Nanobody variants against a halobacterial output domain

The target was a halobacterial output domain-containing protein.

Target sequence: MSSAVDSAADRPTHHLHHDWSGEEWASDRIVQAIAEYENEHLEDLPPLSNSINPEAIDSAFESTDGSAGKAGCITFSYYGYTVLVQSTGQILIKKN

Starting nanobody, with both chains numbered sequentially rather than by an antibody scheme: AVQLQASGGGFVQPGGSLRLSCAASGFLISDAAMGWFRQAPGKEREFVSSIRSVTLSTNYADSVKGRFTISRDNSKNTVYLQMNSLRAEDTATYYCAKVGSQSGYEPLDYWGQGTQVTVSS

Structure prediction before any mutation:
């Protein structure tokens, strides 16, 4: 009988900061990061679109009237990771 | 120097098809999002399509959705635009360029002379 100590609960939460004013997309940053965490080439990962529309992430916090962007967060699963994207640019990525 | 060479244009009847190519030199397209733009005489340059380097997400102007398909071949350092069901209003000079998240519908970098597409006489 083995003990039910599950080492998956000890997996680190990865932190990224994304600059919404820059020329990179948050969705691209997330895929790049996960490829790096898995030590895999980008072309070996499944398309992000199988999990979530990349545009939903990249435009989620845009203001419609040109003022400050909307506050909030989005969460989704991709390639065995749970990803939380905050309007502040903080992105949390944890392997399930 | 960075160069983008669009080619593959020509004369075609309405309903016809063309495939444009955009060969890049001086940088790797695997590192950049790429887009197609067009300009008809007397009109402003307009966005046609884009493809990202990482997610490979594609975007299309409403006027071309379902008819045009953008793709990339990183081994040839080339981006393509397959144009089907062509219409007279697609007549324009087509250009390729790098794109970015803030520039969205505007090119980031210099683009070459472009390639002429003429639909019907």

All structures and binding outcomes were computed predictions, and none was measured.

The first mutant carried N59D in CDR2, where the binder's Asn59 grazed the target's Glu55. Grafting it onto the starting design loosened the predicted grip. No reliable pose emerged, possibly because the new carboxylate repelled the glutamate.

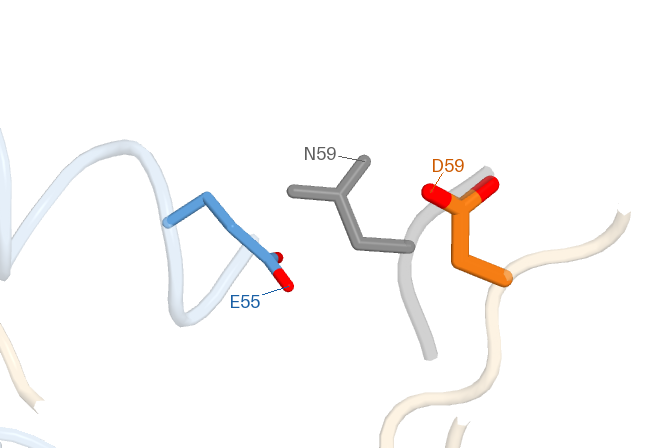
N59D, with the old side chain in gray, the new one in orange and target Glu55 in blue. In every panel, a dashed line is a polar contact in that particular model; the text counts only contacts that most of the models share.

V54T altered a CDR2 valine that rested against the target's Asp28, Val31, Gln32 and Leu42. Adding it was expected to weaken binding. The complex could not be modelled with confidence. Threonine has nearly the shape of valine, so a hydroxyl may have been unwelcome on this partly nonpolar patch.

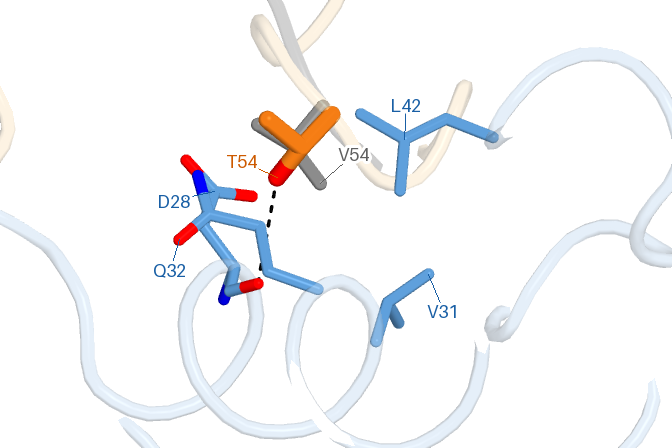
V54T with target Asp28, Val31, Gln32 and Leu42.

S101A removed a CDR3 hydroxyl that hydrogen-bonded to the target backbone at Gly22, Glu23 and Glu24. The modelled hold tightened, and this mutant became the current lead. Alanine kept the main-chain bonds to target Glu23 and lay against Glu23, Glu24 and Trp25, suggesting that close packing could replace the hydroxyl's bonds.

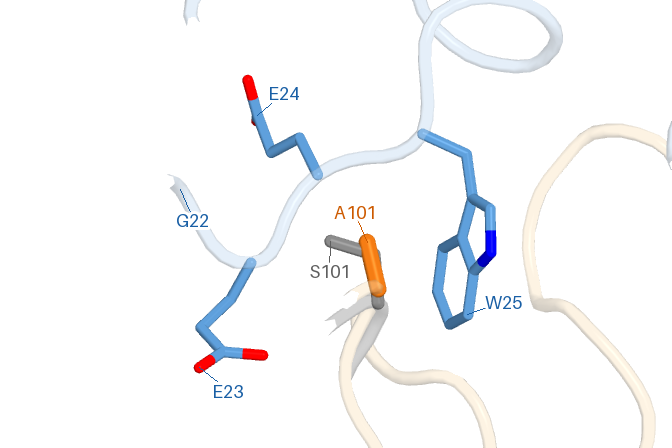
S101A with target Gly22, Glu23, Glu24 and Trp25.

S103H enlarged a CDR3 serine that had no persistent target contact in the current lead. The predicted grip was about the same, and the mutation was not kept. Histidine found no steady partner either.

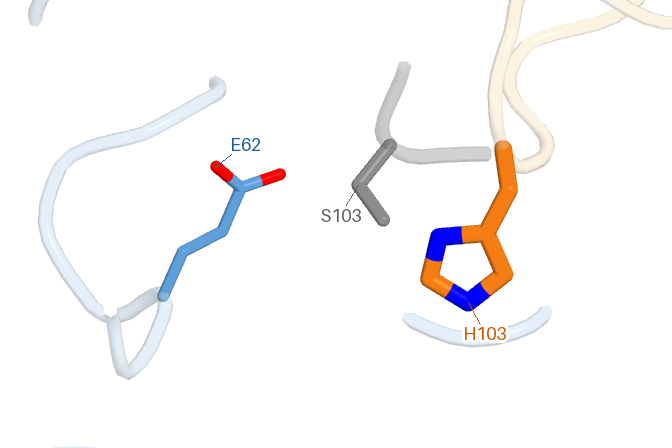
S103H with target Glu62.

G100Y and Y105G were combined in CDR3, where Gly100 brushed the target's Glu23 and Trp25, and Tyr105 its Glu55. Computed binding was little different, and the current lead stood. The binder's Tyr100 leaned on target Glu23, but Ala101 lost some contact with that glutamate, and binder Ser57 left target Pro54. Gains and losses may have cancelled.

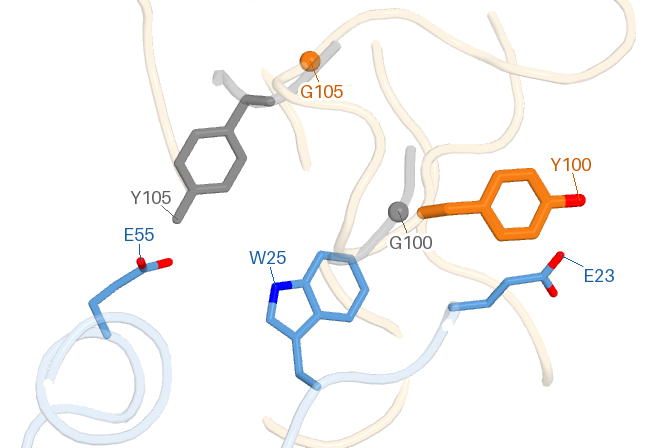
G100Y and Y105G with target Glu23, Trp25 and Glu55.

The next mutant paired Y105G with Q102K, replacing a CDR3 glutamine that lay against the target's Ser21. The predicted hold loosened greatly. No dependable pose was found. Since Y105G had been tolerated beside G100Y, suspicion fell on the lysine, although neither mutation was tested alone.

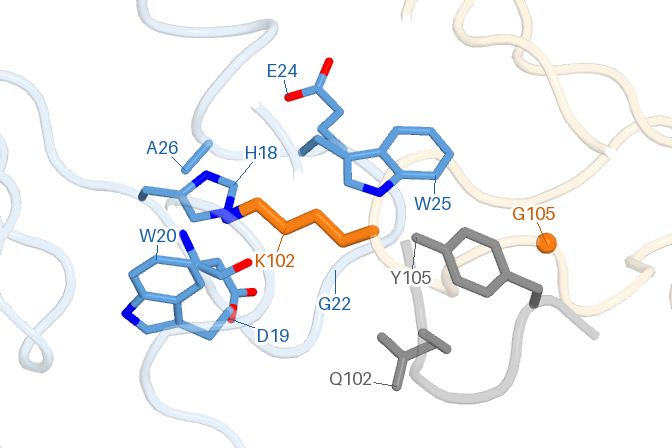
Q102K and Y105G with target residues including Trp20, Gly22, Glu24 and Trp25.

S103I returned to the binder's unengaged Ser103. Grafting it onto the current lead loosened the modelled grip. The pose became uncertain, and the contacts did not explain why isoleucine fared worse than histidine.

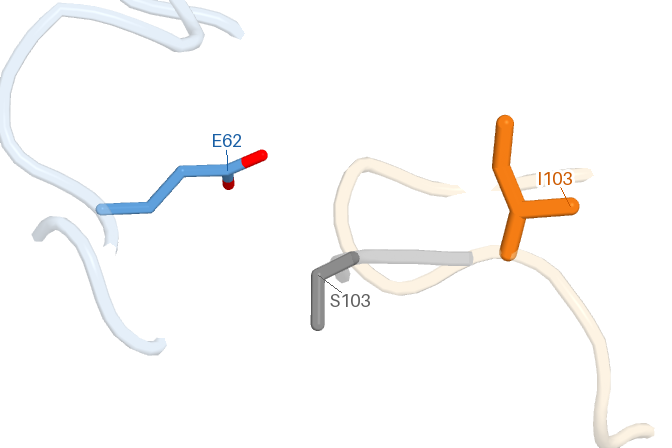
S103I with target Glu62.

G104E replaced a CDR3 glycine that made no lasting contact with the target. Binding was predicted to be much tighter, and the mutation joined S101A in the current lead. Glu104 only grazed the target's Trp25, but the binder's Ser103 gained a hydrogen bond to target Glu23, while Ser57 parted from target Pro54. So large a gain from so little direct contact suggested that replacing the flexible glycine had settled the loop.

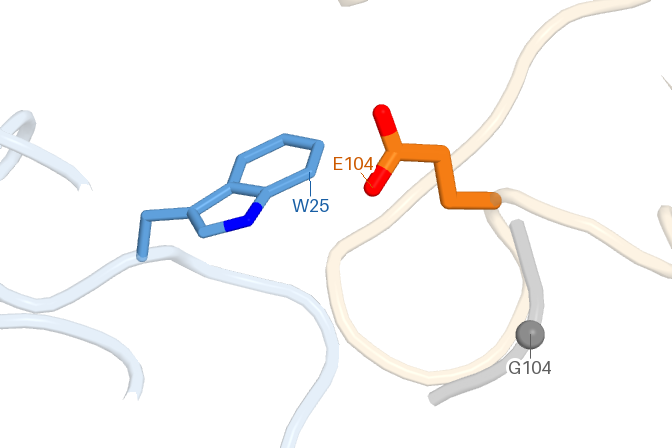
G104E with target Trp25.

V54A and G100V together shortened the binder's valine on target Asp28, Val31 and Leu42 and enlarged its glycine near target Glu23 and Trp25. The computed hold loosened. Ala54 kept the packing and added a backbone hydrogen bond to target Asp28. Val100 met target Glu23, but the binder's Ala101 and Gln102 each lost a backbone bond to that residue. Crowding around the glutamate was plausible, though the two effects could not be separated.

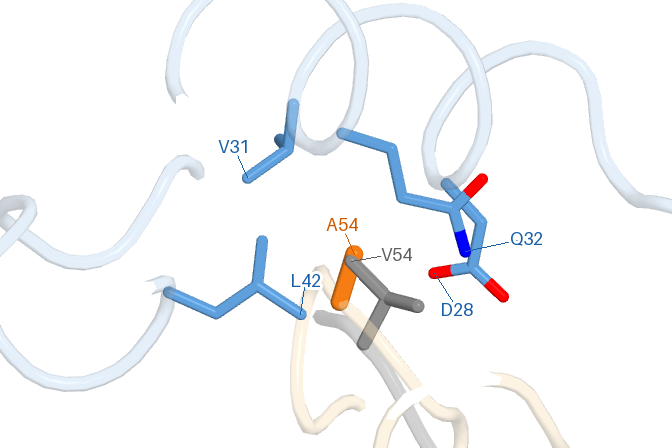
V54A with target Asp28, Val31, Gln32 and Leu42.

Y105G and E106K changed two CDR3 residues that had no steady target partner. The pair loosened the predicted grip. Neither new residue engaged the target, and packing elsewhere actually increased, so the contacts left the result unexplained.

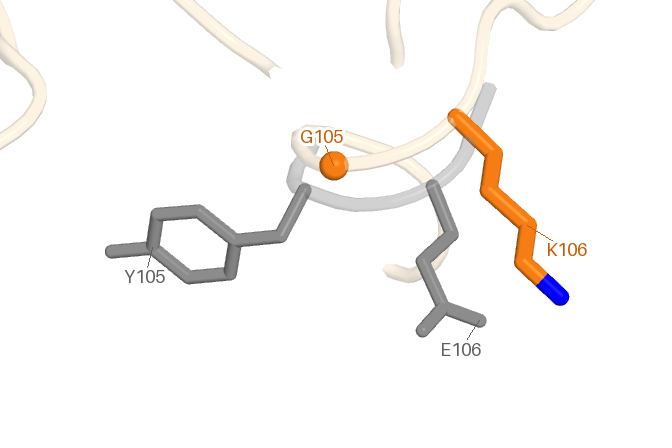
Y105G and E106K, with no target residue close enough to draw.

S103R replaced the binder serine that now bonded to target Glu23 through both backbone and side chain. Adding it was expected to weaken binding. Arginine kept only the backbone bond and formed no salt bridge, so the short hydroxyl probably suited this geometry better than a long cation.

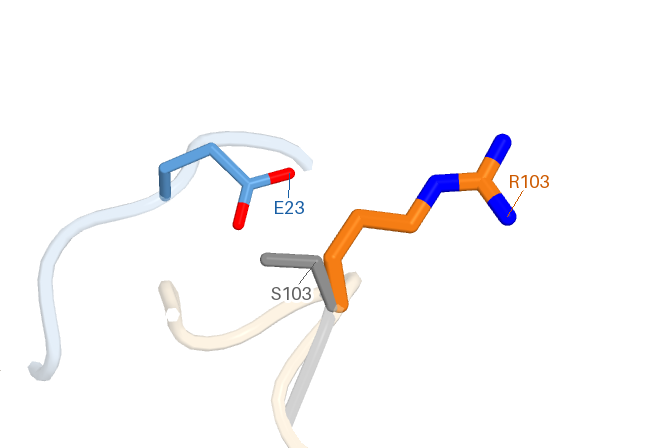
S103R with target Glu23.

R52Y changed a CDR2 arginine that lay against the target's Trp25, hydrogen-bonded to Ser27 and formed salt bridges with Glu55 and Asp58. The modelled hold loosened sharply. No credible pose remained, probably because neutral tyrosine could not pair with the acidic groups as arginine had.

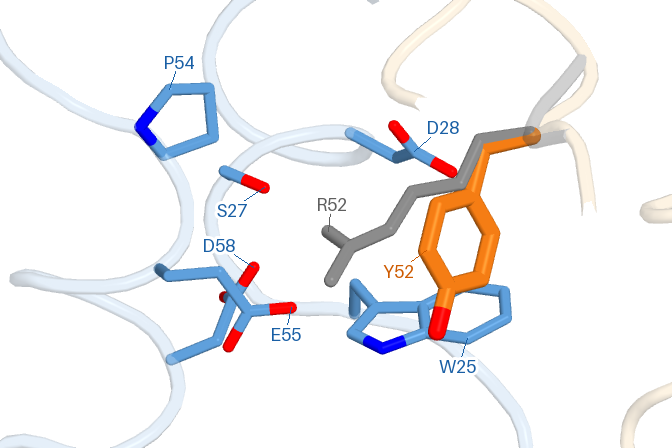
R52Y with target Trp25, Ser27, Asp28, Pro54, Glu55 and Asp58.

R52W put a larger ring in place of the same arginine. The predicted grip was far looser. Again the binder found no reliable placement, suggesting that aromatic surface was no substitute for the charge and hydrogen bonds of a guanidinium group.

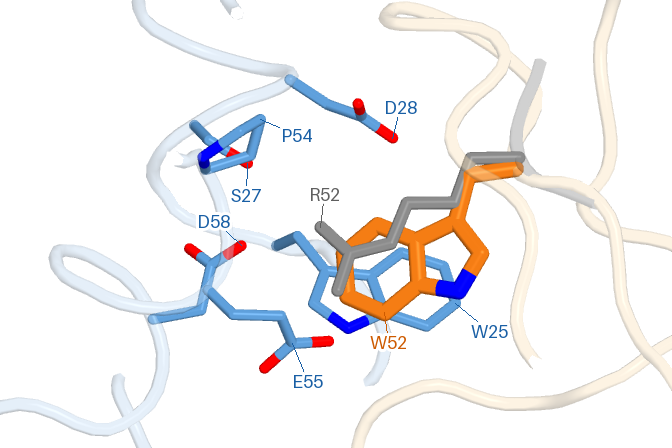
R52W with target Trp25, Ser27, Asp28, Pro54, Glu55 and Asp58.

V54G and A101S removed the binder side chain resting on target Asp28, Val31 and Leu42, and restored serine where alanine touched target Glu23 and Trp25. Binding was computed to be tighter, and this mutant became the current lead. Target Asp28 gained a backbone hydrogen bond from Gly54 and a salt bridge from Arg52, and the binder's Ser30 bonded to target Gln32. Ser101 again bonded to the target backbone at Gly22 and Glu24, although binder Gln102 and Ser103 each lost a bond to target Glu23. Glycine may have let CDR2 sit closer to the helix, but neither mutation was isolated in this background.

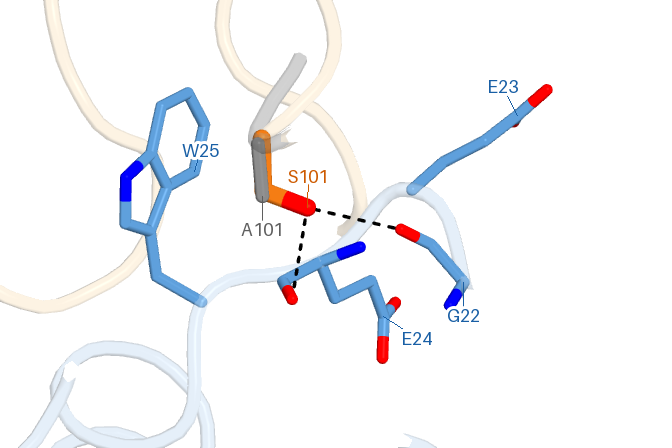
A101S with target Gly22, Glu23, Glu24 and Trp25.

G100P altered the CDR3 glycine that skimmed the target's Glu23 and Trp25. With it, the predicted hold loosened greatly. No convincing pose was obtained. Proline restricts the backbone and may have distorted the neighbouring hydrogen bonds of binder Ser101.

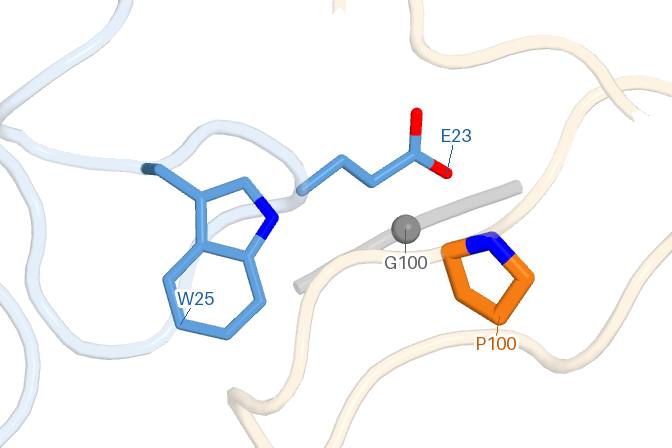
G100P with target Glu23 and Trp25.

S57V changed a CDR2 serine that by then had no stable target contact. It left the modelled grip essentially unchanged and was not retained. Valine also stayed unengaged. The binder's Arg52 lost contacts with target Ser27 and Asp28, perhaps offset by gains at binder Thr55, Ser101 and Gln102.

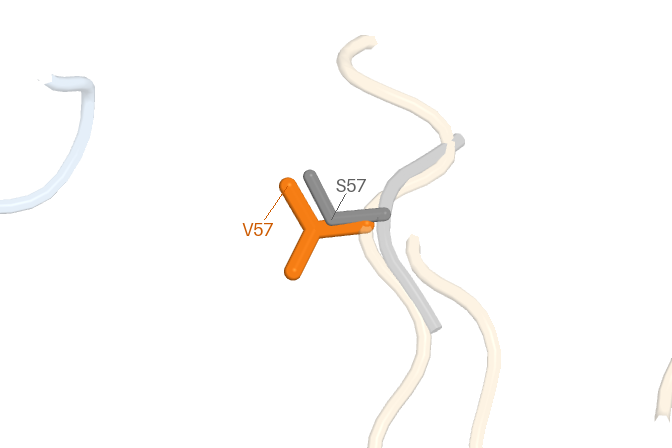
S57V, with no target residue close enough to draw.

G54Y replaced the CDR2 glycine whose backbone bonded to target Asp28. Binding was expected to be much weaker. Tyrosine kept that bond, covered the target's Asp28, Val31, Gln32 and Leu42, and hydrogen-bonded to Gln32. However, binder Arg52 and Ser53 lost their polar links to target Asp28, as did Ser30 to target Gln32. The ring apparently made its contacts at its neighbours' expense.

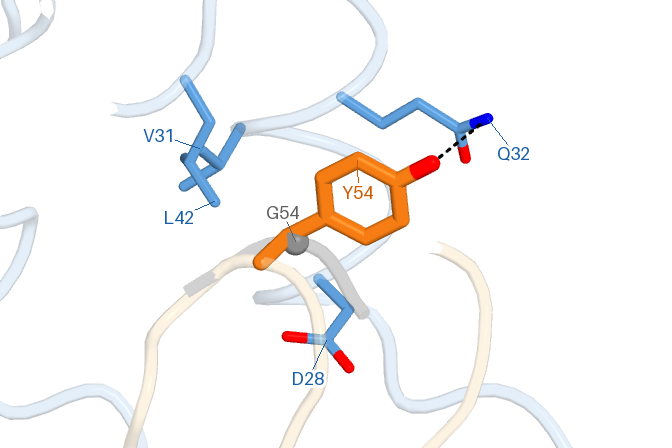
G54Y with target Asp28, Val31, Gln32 and Leu42.

Q102I removed a CDR3 amide that hydrogen-bonded to the target backbone at Trp20 and Gly22. The computed hold loosened greatly. Isoleucine merely brushed target Ser21 and Gly22, and binder Ser101 no longer nestled against target Glu24. The likely cause was that a hydrocarbon side chain could not satisfy those backbone groups.

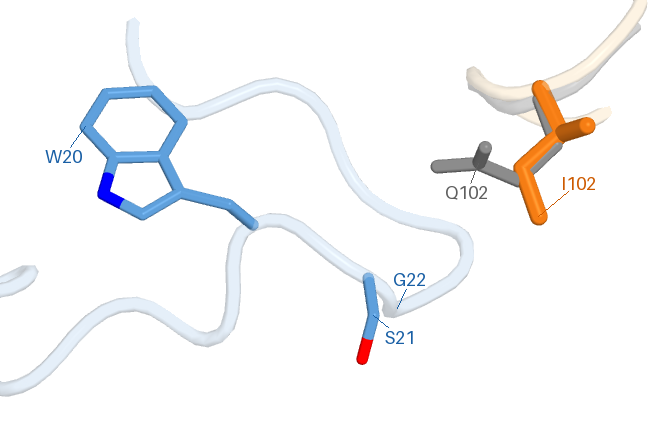
Q102I with target Trp20, Ser21 and Gly22.

The best design overall carried V54G and G104E, with position 101 back at serine. It was predicted to bind far better than the start, with moderate confidence in its modelled interface.

Final sequence: AVQLQASGGGFVQPGGSLRLSCAASGFLISDAAMGWFRQAPGKEREFVSSIRSGTLSTNYADSVKGRFTISRDNSKNTVYLQMNSLRAEDTATYYCAKVGSQSEYEPLDYWGQGTQVTVSS

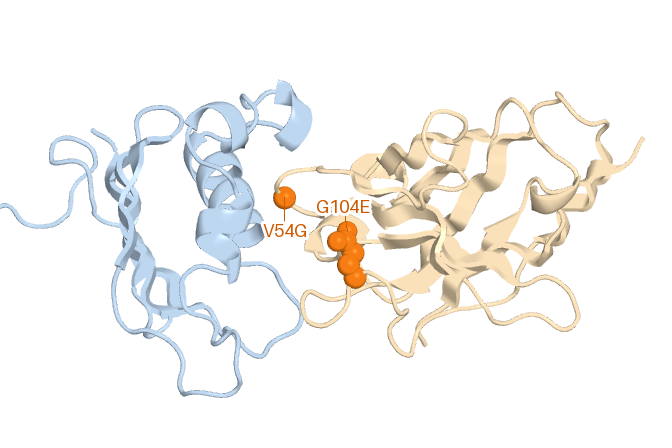
The final complex, with the target in pale blue, the binder in pale orange and side chains that differ from the start as orange spheres.

The predictions favored a binder that engaged two neighbouring parts of the target. In CDR2, they called for arginine at 52, lying on the target's Trp25 and pairing with its Asp28 and Asp58. The binder's Ser53, Gly54 and Thr55 surrounded target Asp28 with hydrogen bonds, while Leu56 covered target Leu42 and Glu43. From CDR1, Ser30 reached target Gln32 and Ala33 touched target Trp25.

Along the target loop from Trp20 to Trp25, the predictions favored a small residue at binder position 101, either serine or alanine, and glutamine at 102, both bonding to the target backbone. The binder's Lys98 and Leu108 met target Glu23. Glutamate at 104, beside target Trp25, gave the clearest gain, and nothing tried improved on glycine at 100 or serine at 103.

The predictions disfavored aromatic rings at binder position 52, threonine or tyrosine at 54, aspartate at 59, proline at 100, isoleucine at 102, and isoleucine or arginine at 103. Extra packing brought no predicted benefit where it displaced existing hydrogen bonds or salt bridges.